The starting design is a 91-residue helical minibinder that sits with its third helix against ribosomal RNA large subunit methyltransferase H from the Terrabacteria group.

Target: MNIKIVAVGKIKEKFFRDALSEYLKRMASYNSLEIIEVPDQMAPESLSAKELEEIKAKEGEKILSKIKDDAYLVSLEILAKEMTSEEFAGFIKEEMLDGAGRDLVFVIGGSNGLAKSVSQRANKKISFGRFTYPHQLMRVILAEQIYRAFRIINGHPYHK

Starting design: SNFSDAEKEELFRQLAAIVRKYFGNEFSDADIRAALNSPMALRMLLRVLAVAIKVSNPGDELDEEWEEYSDDSEEKQRIRAIFERLLEMIR

Predicted complex (target, then binder):
């Protein structure tokens, strides 16, 4: 299956890039994982709610342009249903078995938040807790959770 | 929880020191305190931090990111003990 992470913005800090690269390396024995970065929109410190929504909409257009129409899209949203690592592994296993080879795409918004259009397109919305992670960390966490899911699916020691 | 307020504060200071050493200033003290109040967030933070420690010391062999340091350095043993205490605190 093709698993992709589409995320707004670049990872700027070396330690986050190195951690992400380590999980991508570990994924090689299970399934390919592709990271697609779309540019964030420069936002002044002080914006009206309308201006912020326009910036998010432009980011959303860029996100959706990277995603095939038939892809299964999962958005990470803090207020969505929380998933344990076991539940997440079960979801990925179901998509491996029943997804008919379609892309499985996870979307992470940037510092401006996630566009409504992306949230409305999502086939599933998930949360890894009622906590706002820095956006660079969230990307690394998602990669780790995907890796952990494959360890659980294959019965390999890792999850505790 | 079995942890006093003083013990939780000491664990916060220990975790904050580790986070600053390996993640720099990407986390505020408020971020770290918020993670301590979320078992899911804390687990995820510790998992990523363990990988950051590994990649900072590429000769280390890890089967699991925070529990499997291959060398006997007192620093890494102390960090493992801190992680174990944090995980005990949140169950």
């Amino acid at each position: 299956m093709n698993i992709k992470i589409v995320a707004v913005g670049k990872i700027k800090e070396k330690f986050f890039r190195d951690a992400l690269s380590e999980y991508l390396k570990r994924m090689a024995s299970y399934n390919s994982l592709e990271i697609i970065e779309v540019p964030d929109q420069m936002a002044p410190e002080s914006l009206s709610a309308k201006e912020l929504e326009e910036i998010k909409a432009k980011e959303g257009e860029k996100i959706l342009s990277k995603i095939k129409d038939d892809a299964y899209l999962v958005s990470l949203e803090i207020l969505a249903k929380e998933m344990t690592s076991e539940e997440f592994a079960g979801f990925i296993k179901e998509e491996m078995l029943d997804g008919a080879g379609r892309d499985l795409v996870f979307v992470i918004g940037g510092s401006n938040g996630l566009a409504k259009s992306v949230s409305q397109r999502a086939n599933k919305k998930i949360s890894f807790g009622r906590f706002t992670y820095p956006h660079q960390l969230m990307r690394v966490i998602l990669a780790e959770q995907i890796y952990r899911a494959f360890r659980i699916i294959n019965g390999h020691p890792y999850h505790k | 929880s079995n942890f006093s307020d003083a013990e939780k504060e000491e664990l916060f200071r220990q975790l904050a020191a580790i986070v600053r050493k390996y993640f720099g200033n990407e986390f505020s003290d408020a971020d770290i305190r918020a993670a301590l109040n979320s078992p899911m967030a804390l687990r995820m933070l510790l998992r990523v931090l363990a990988v950051a420690i590994k990649v900072s010391n590429p000769g280390d062999e890890l089967d699991e990111e925070w529990e499997e340091y291959s060398d006997d350095s007192e620093e890494k043993q102390r960090i493992r003990a801190i992680f174990e205490r944090l995980l005990e605190m949140i169950r």

On helix 3, binder M44 and V48 cover a hydrophobic patch around target L137, V140 and I141. Helix 1 meets target F15 and F16, and helix 2 rests on target F131. All structures and changes in binding described here are computed rather than measured.

The start serves as the working design, and the first substitution is E64L, at a helix 4 glutamate that lies against target Y158. The predicted effect on binding is neutral, and E64 stays. The leucine finds no lasting partner, suggesting that the original contact contributes little.

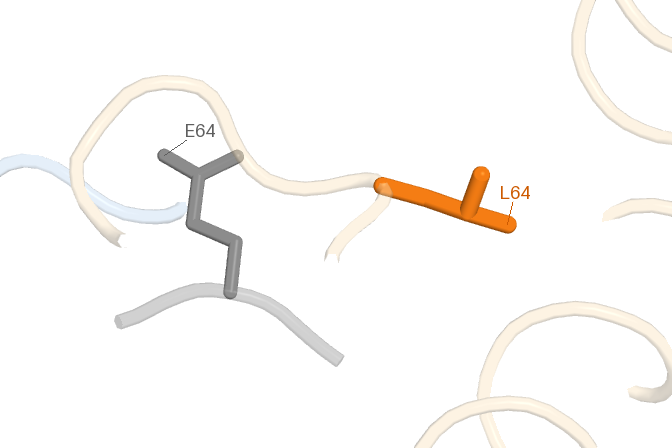
E64L, with the old side chain in gray overlaid on the new pose and the new one in orange; target residues, blue in close-ups, are too distant to draw here. Dashes in these pictures mark polar contacts in a single prediction; the text follows the consensus of the predictions, so the two can differ.

F23M changes the helix 1 residue that meets target F15 and F16. This binder is predicted to be a far stronger hit and becomes the working design. Methionine keeps both partners and adds target L137, while the pose shifts, bringing binder L49 onto target F15 and binder D60 into a salt bridge with target R148. A flexible chain may fit between these hydrophobic groups better than a rigid ring.

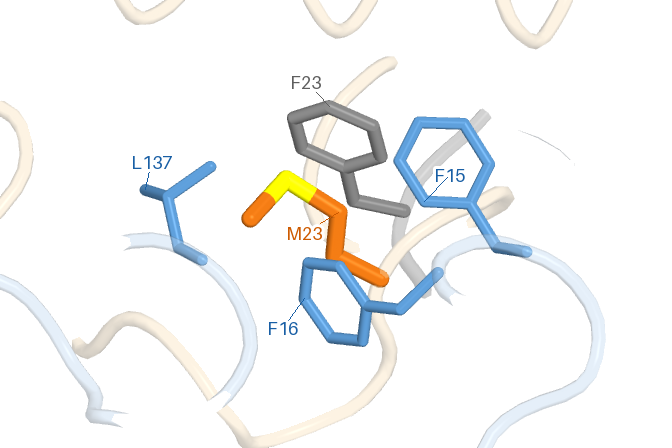
F23M with target F15, F16 and L137.

D31Q replaces a helix 2 aspartate that only grazes target F131. The variant is expected to bind far less tightly than the working design and is dropped. It cannot be placed reliably on the target, and so marginal an original contact does not explain the loss.

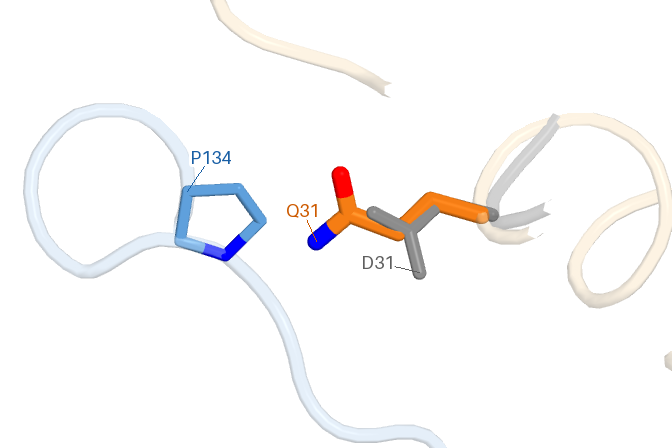
D31Q with target P134.

M40V+D60E alters a helix 3 methionine resting on target F128 and a loop aspartate that pairs with target R148 and touches Y158. The variant is predicted to lose a great deal of affinity and is set aside. No dependable binding mode emerges. Valine's shorter reach or glutamate's extra length could be responsible, but the two cannot be separated.

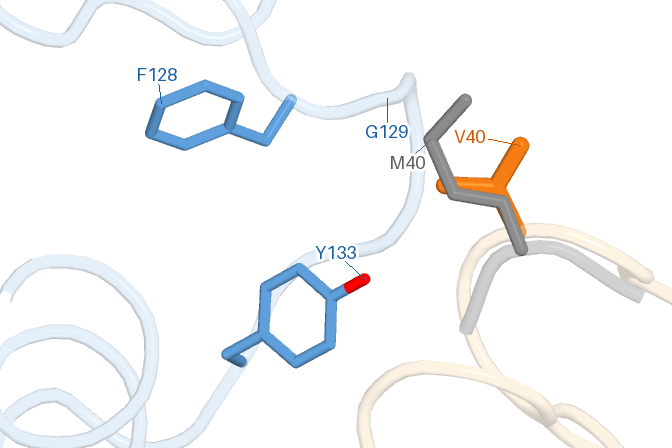
M40V with target F128, G129 and Y133.

W66F shrinks a helix 4 aromatic that leans on target R26. Computed affinity decreases relative to the working design, which is retained. Phenylalanine makes no persistent contact, and the salt bridge from binder D60 to target R148 disappears. These losses may outweigh new contacts elsewhere, including a hydrogen bond from binder E26 to target Q136.

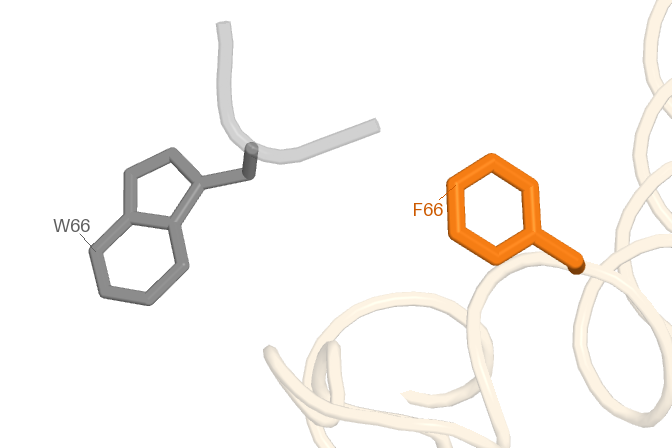
W66F, with the old binder overlaid on the new pose and no target residue near enough to draw.

A52G+W66F combines that same change beside target R26 with removal of a helix 3 methyl group that touches target F15. The predicted effect is favorable, and both substitutions enter the working design. G52 only brushes target F15 and A19, and F66 still lacks a steady partner, but binder I53 now reaches target F15 and binder M44 reaches target Y133. Since W66F alone fares worse, the gain points to glycine, which may let the helix settle closer.

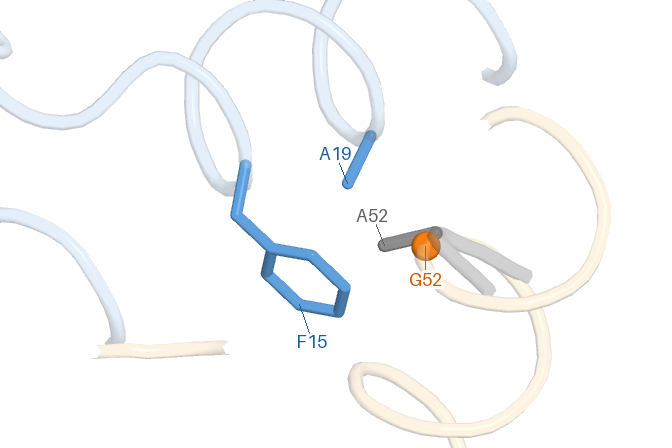
A52G with target F15 and A19.

M40K puts a charge in place of the methionine on target F128. The modelled binder is a comparable hit to the working design, so M40 stays. Lysine forms a salt bridge with target E82 and a hydrogen bond to the target F128 backbone. The pose shifts, however, and binder M44 leaves target Y133 and Q145, so the gains and losses plausibly cancel.

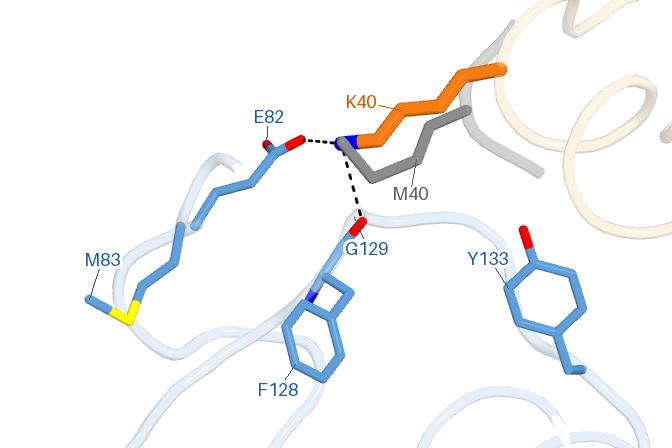
M40K with target E82, M83, F128, G129 and Y133.

D31G+E65A removes two acids, one at the edge of target F131 and one on helix 4, salt-bridged to target R148. By prediction, the variant should bind about as well as the working design, and it is not adopted. G31 still skims target F131, and A65 lies just within reach of target R26. A salt bridge gained between binder K54 and target E22 may offset the one removed.

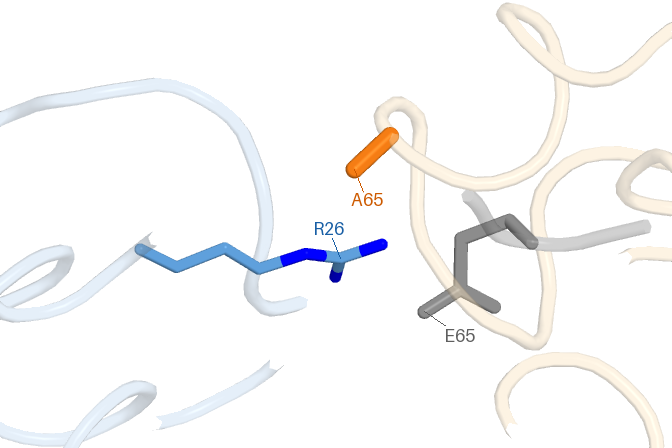
E65A with target R26, the old binder overlaid on the new pose.

M23F+V51M restores the ring beside target F15 and F16 and lengthens a helix 3 valine seated among target A19, E22 and Y23. The variant is predicted to lose affinity heavily and is discarded. Both positions keep their partners, with F23 adding target L137 and M51 adding target R26, so the contacts alone do not account for the result. It agrees with the earlier preference for M23, though crowding by M51 may contribute.

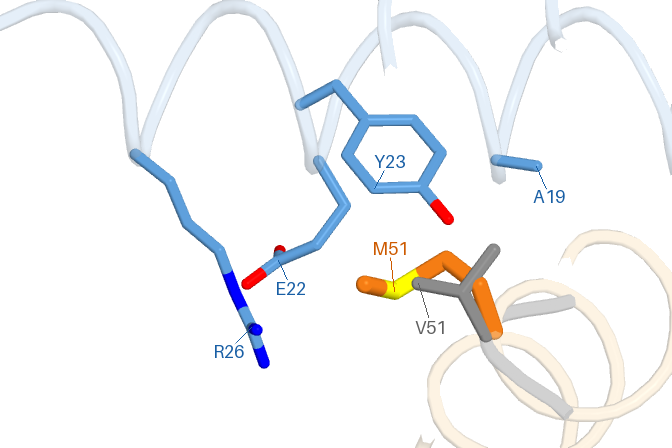
V51M with target A19, E22, Y23 and R26.

A41V enlarges a helix 3 alanine facing target F131 and Y133. Predicted affinity is maintained, and the working design keeps A41. Valine touches the same rings in a shifted pose, where binder D63 gains a hydrogen bond to target Y147 and binder M40 loses target F128. The extra bulk seems to be accommodated without net benefit.

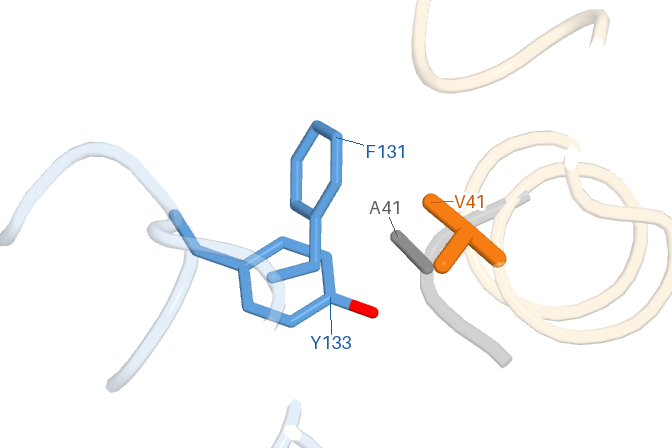
A41V with target F131 and Y133.

V48K replaces the central helix 3 valine that covers target L137 and V140. The computed effect is strongly unfavorable for binding, and V48 stays. The variant has no well-defined position on the target, probably because lysine would have to bury its charge against a hydrophobic surface.

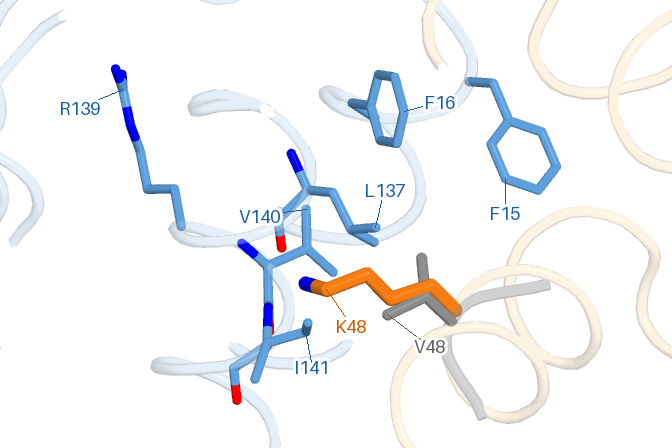
V48K overlaid on the earlier pose, with target F15, F16, L137, R139, V140 and I141.

M44V+G52I shortens a methionine spanning target F128, Y133, I141 and Q145 and adds bulk at the glycine near target F15 and A19. This design is modelled as a far weaker hit and is not kept. V44 retains only target I141, while I52 presses on target F15 and F16, and binder Y22 and L49 lose target F15. Lost reach at position 44 and a wedge at position 52 are both plausible causes.

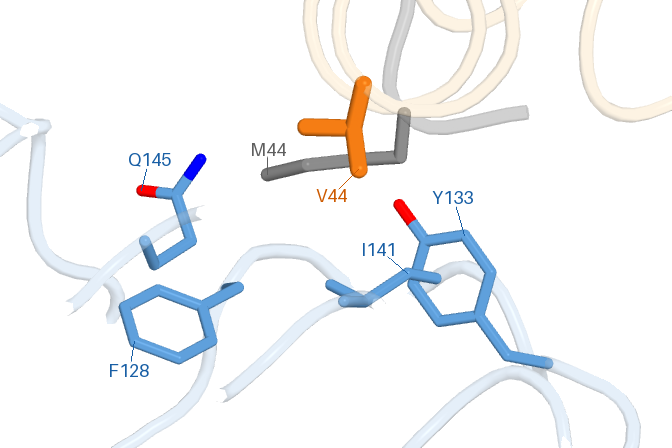
M44V with target F128, Y133, I141 and Q145.

A35V enlarges a helix 2 alanine lying on target F131. The variant is expected to bind more tightly and becomes the working design. Valine keeps the same partner and probably covers more of its ring. Other contacts rearrange too: the backbone of binder P58 gains a hydrogen bond to target K160, while binder F27 leaves target F131.

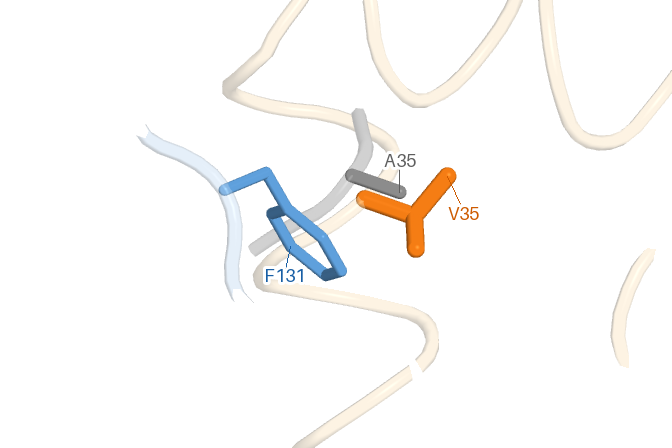
A35V with target F131.

V35N+M40V makes that contact with target F131 polar and shortens a methionine now only loosely touching target F128 and Y133. The variant is predicted to suffer a large loss of affinity and is rejected. In a shifted pose, N35 leaves target F131 to hydrogen-bond with Y133, and V40 hardly reaches target F128. Losing nonpolar cover on the ring may be costly, but M40V also appears in another poorly faring pair and is never tested alone.

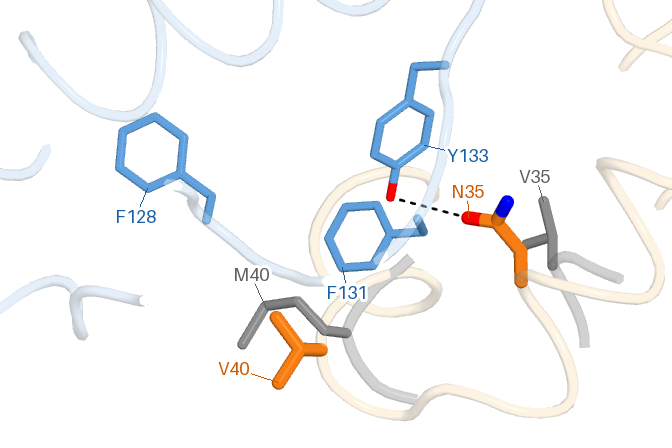
V35N+M40V with target F128, F131 and Y133.

E61K reverses the charge of a loop residue that lies along target P157, Y158 and K160 and shares a backbone hydrogen bond with Y158. Modelled affinity falls relative to the working design, so E61 stays. Lysine keeps only the contact with target K160, and repulsion between the two lysines may loosen the loop from the target's tail.

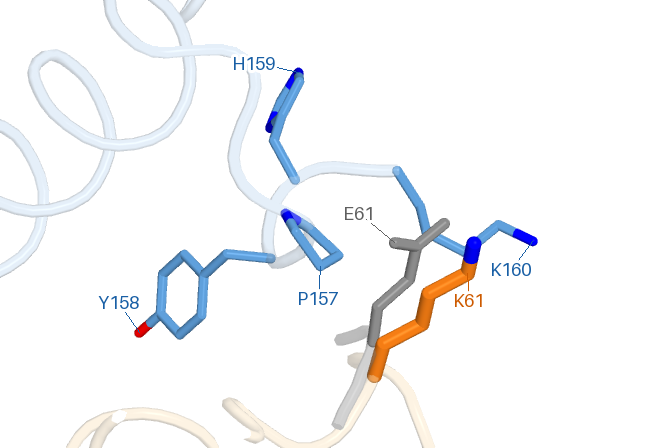
E61K with target P157, Y158, H159 and K160.

The best design overall carries F23M+A35V+A52G+W66F. It is predicted to bind far better than the start, and its interface is modelled with confidence.

Final design: SNFSDAEKEELFRQLAAIVRKYMGNEFSDADIRAVLNSPMALRMLLRVLAVGIKVSNPGDELDEEFEEYSDDSEEKQRIRAIFERLLEMIR

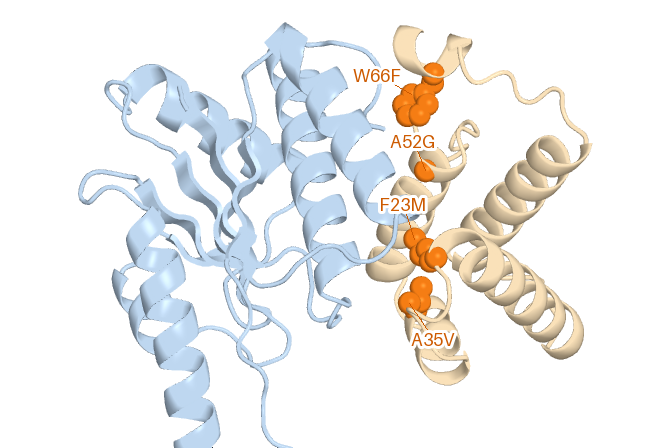
The final complex, with the target in pale blue, the binder in pale orange and the side chains that differ from the start as orange spheres.

Against this target, the predictions favor a nonpolar center with carefully sized side chains. That means a flexible M23 on target F15 and F16, V35 on target F131, V48 on target L137 and V140, and G52 leaving room beside target F15. Binder M44 and V51 are worth keeping, although each is varied only in a pair. F66 ends up against target Y158 but shows no benefit of its own. At the rim, the favored design has an acidic loop, with binder E61 along the target's tail and binder D60 and D63 paired with target R148 and R151.

Binder positions 41, 64 and 65 tolerate the substitutions tried, as position 40 does lysine and position 31 glycine. The predictions argue against lysine at 48 or 61, glutamine at 31 and phenylalanine at 23. With less certainty, because the evidence comes from paired substitutions, they also disfavor asparagine at 35, valine at 40 and bulk at 52.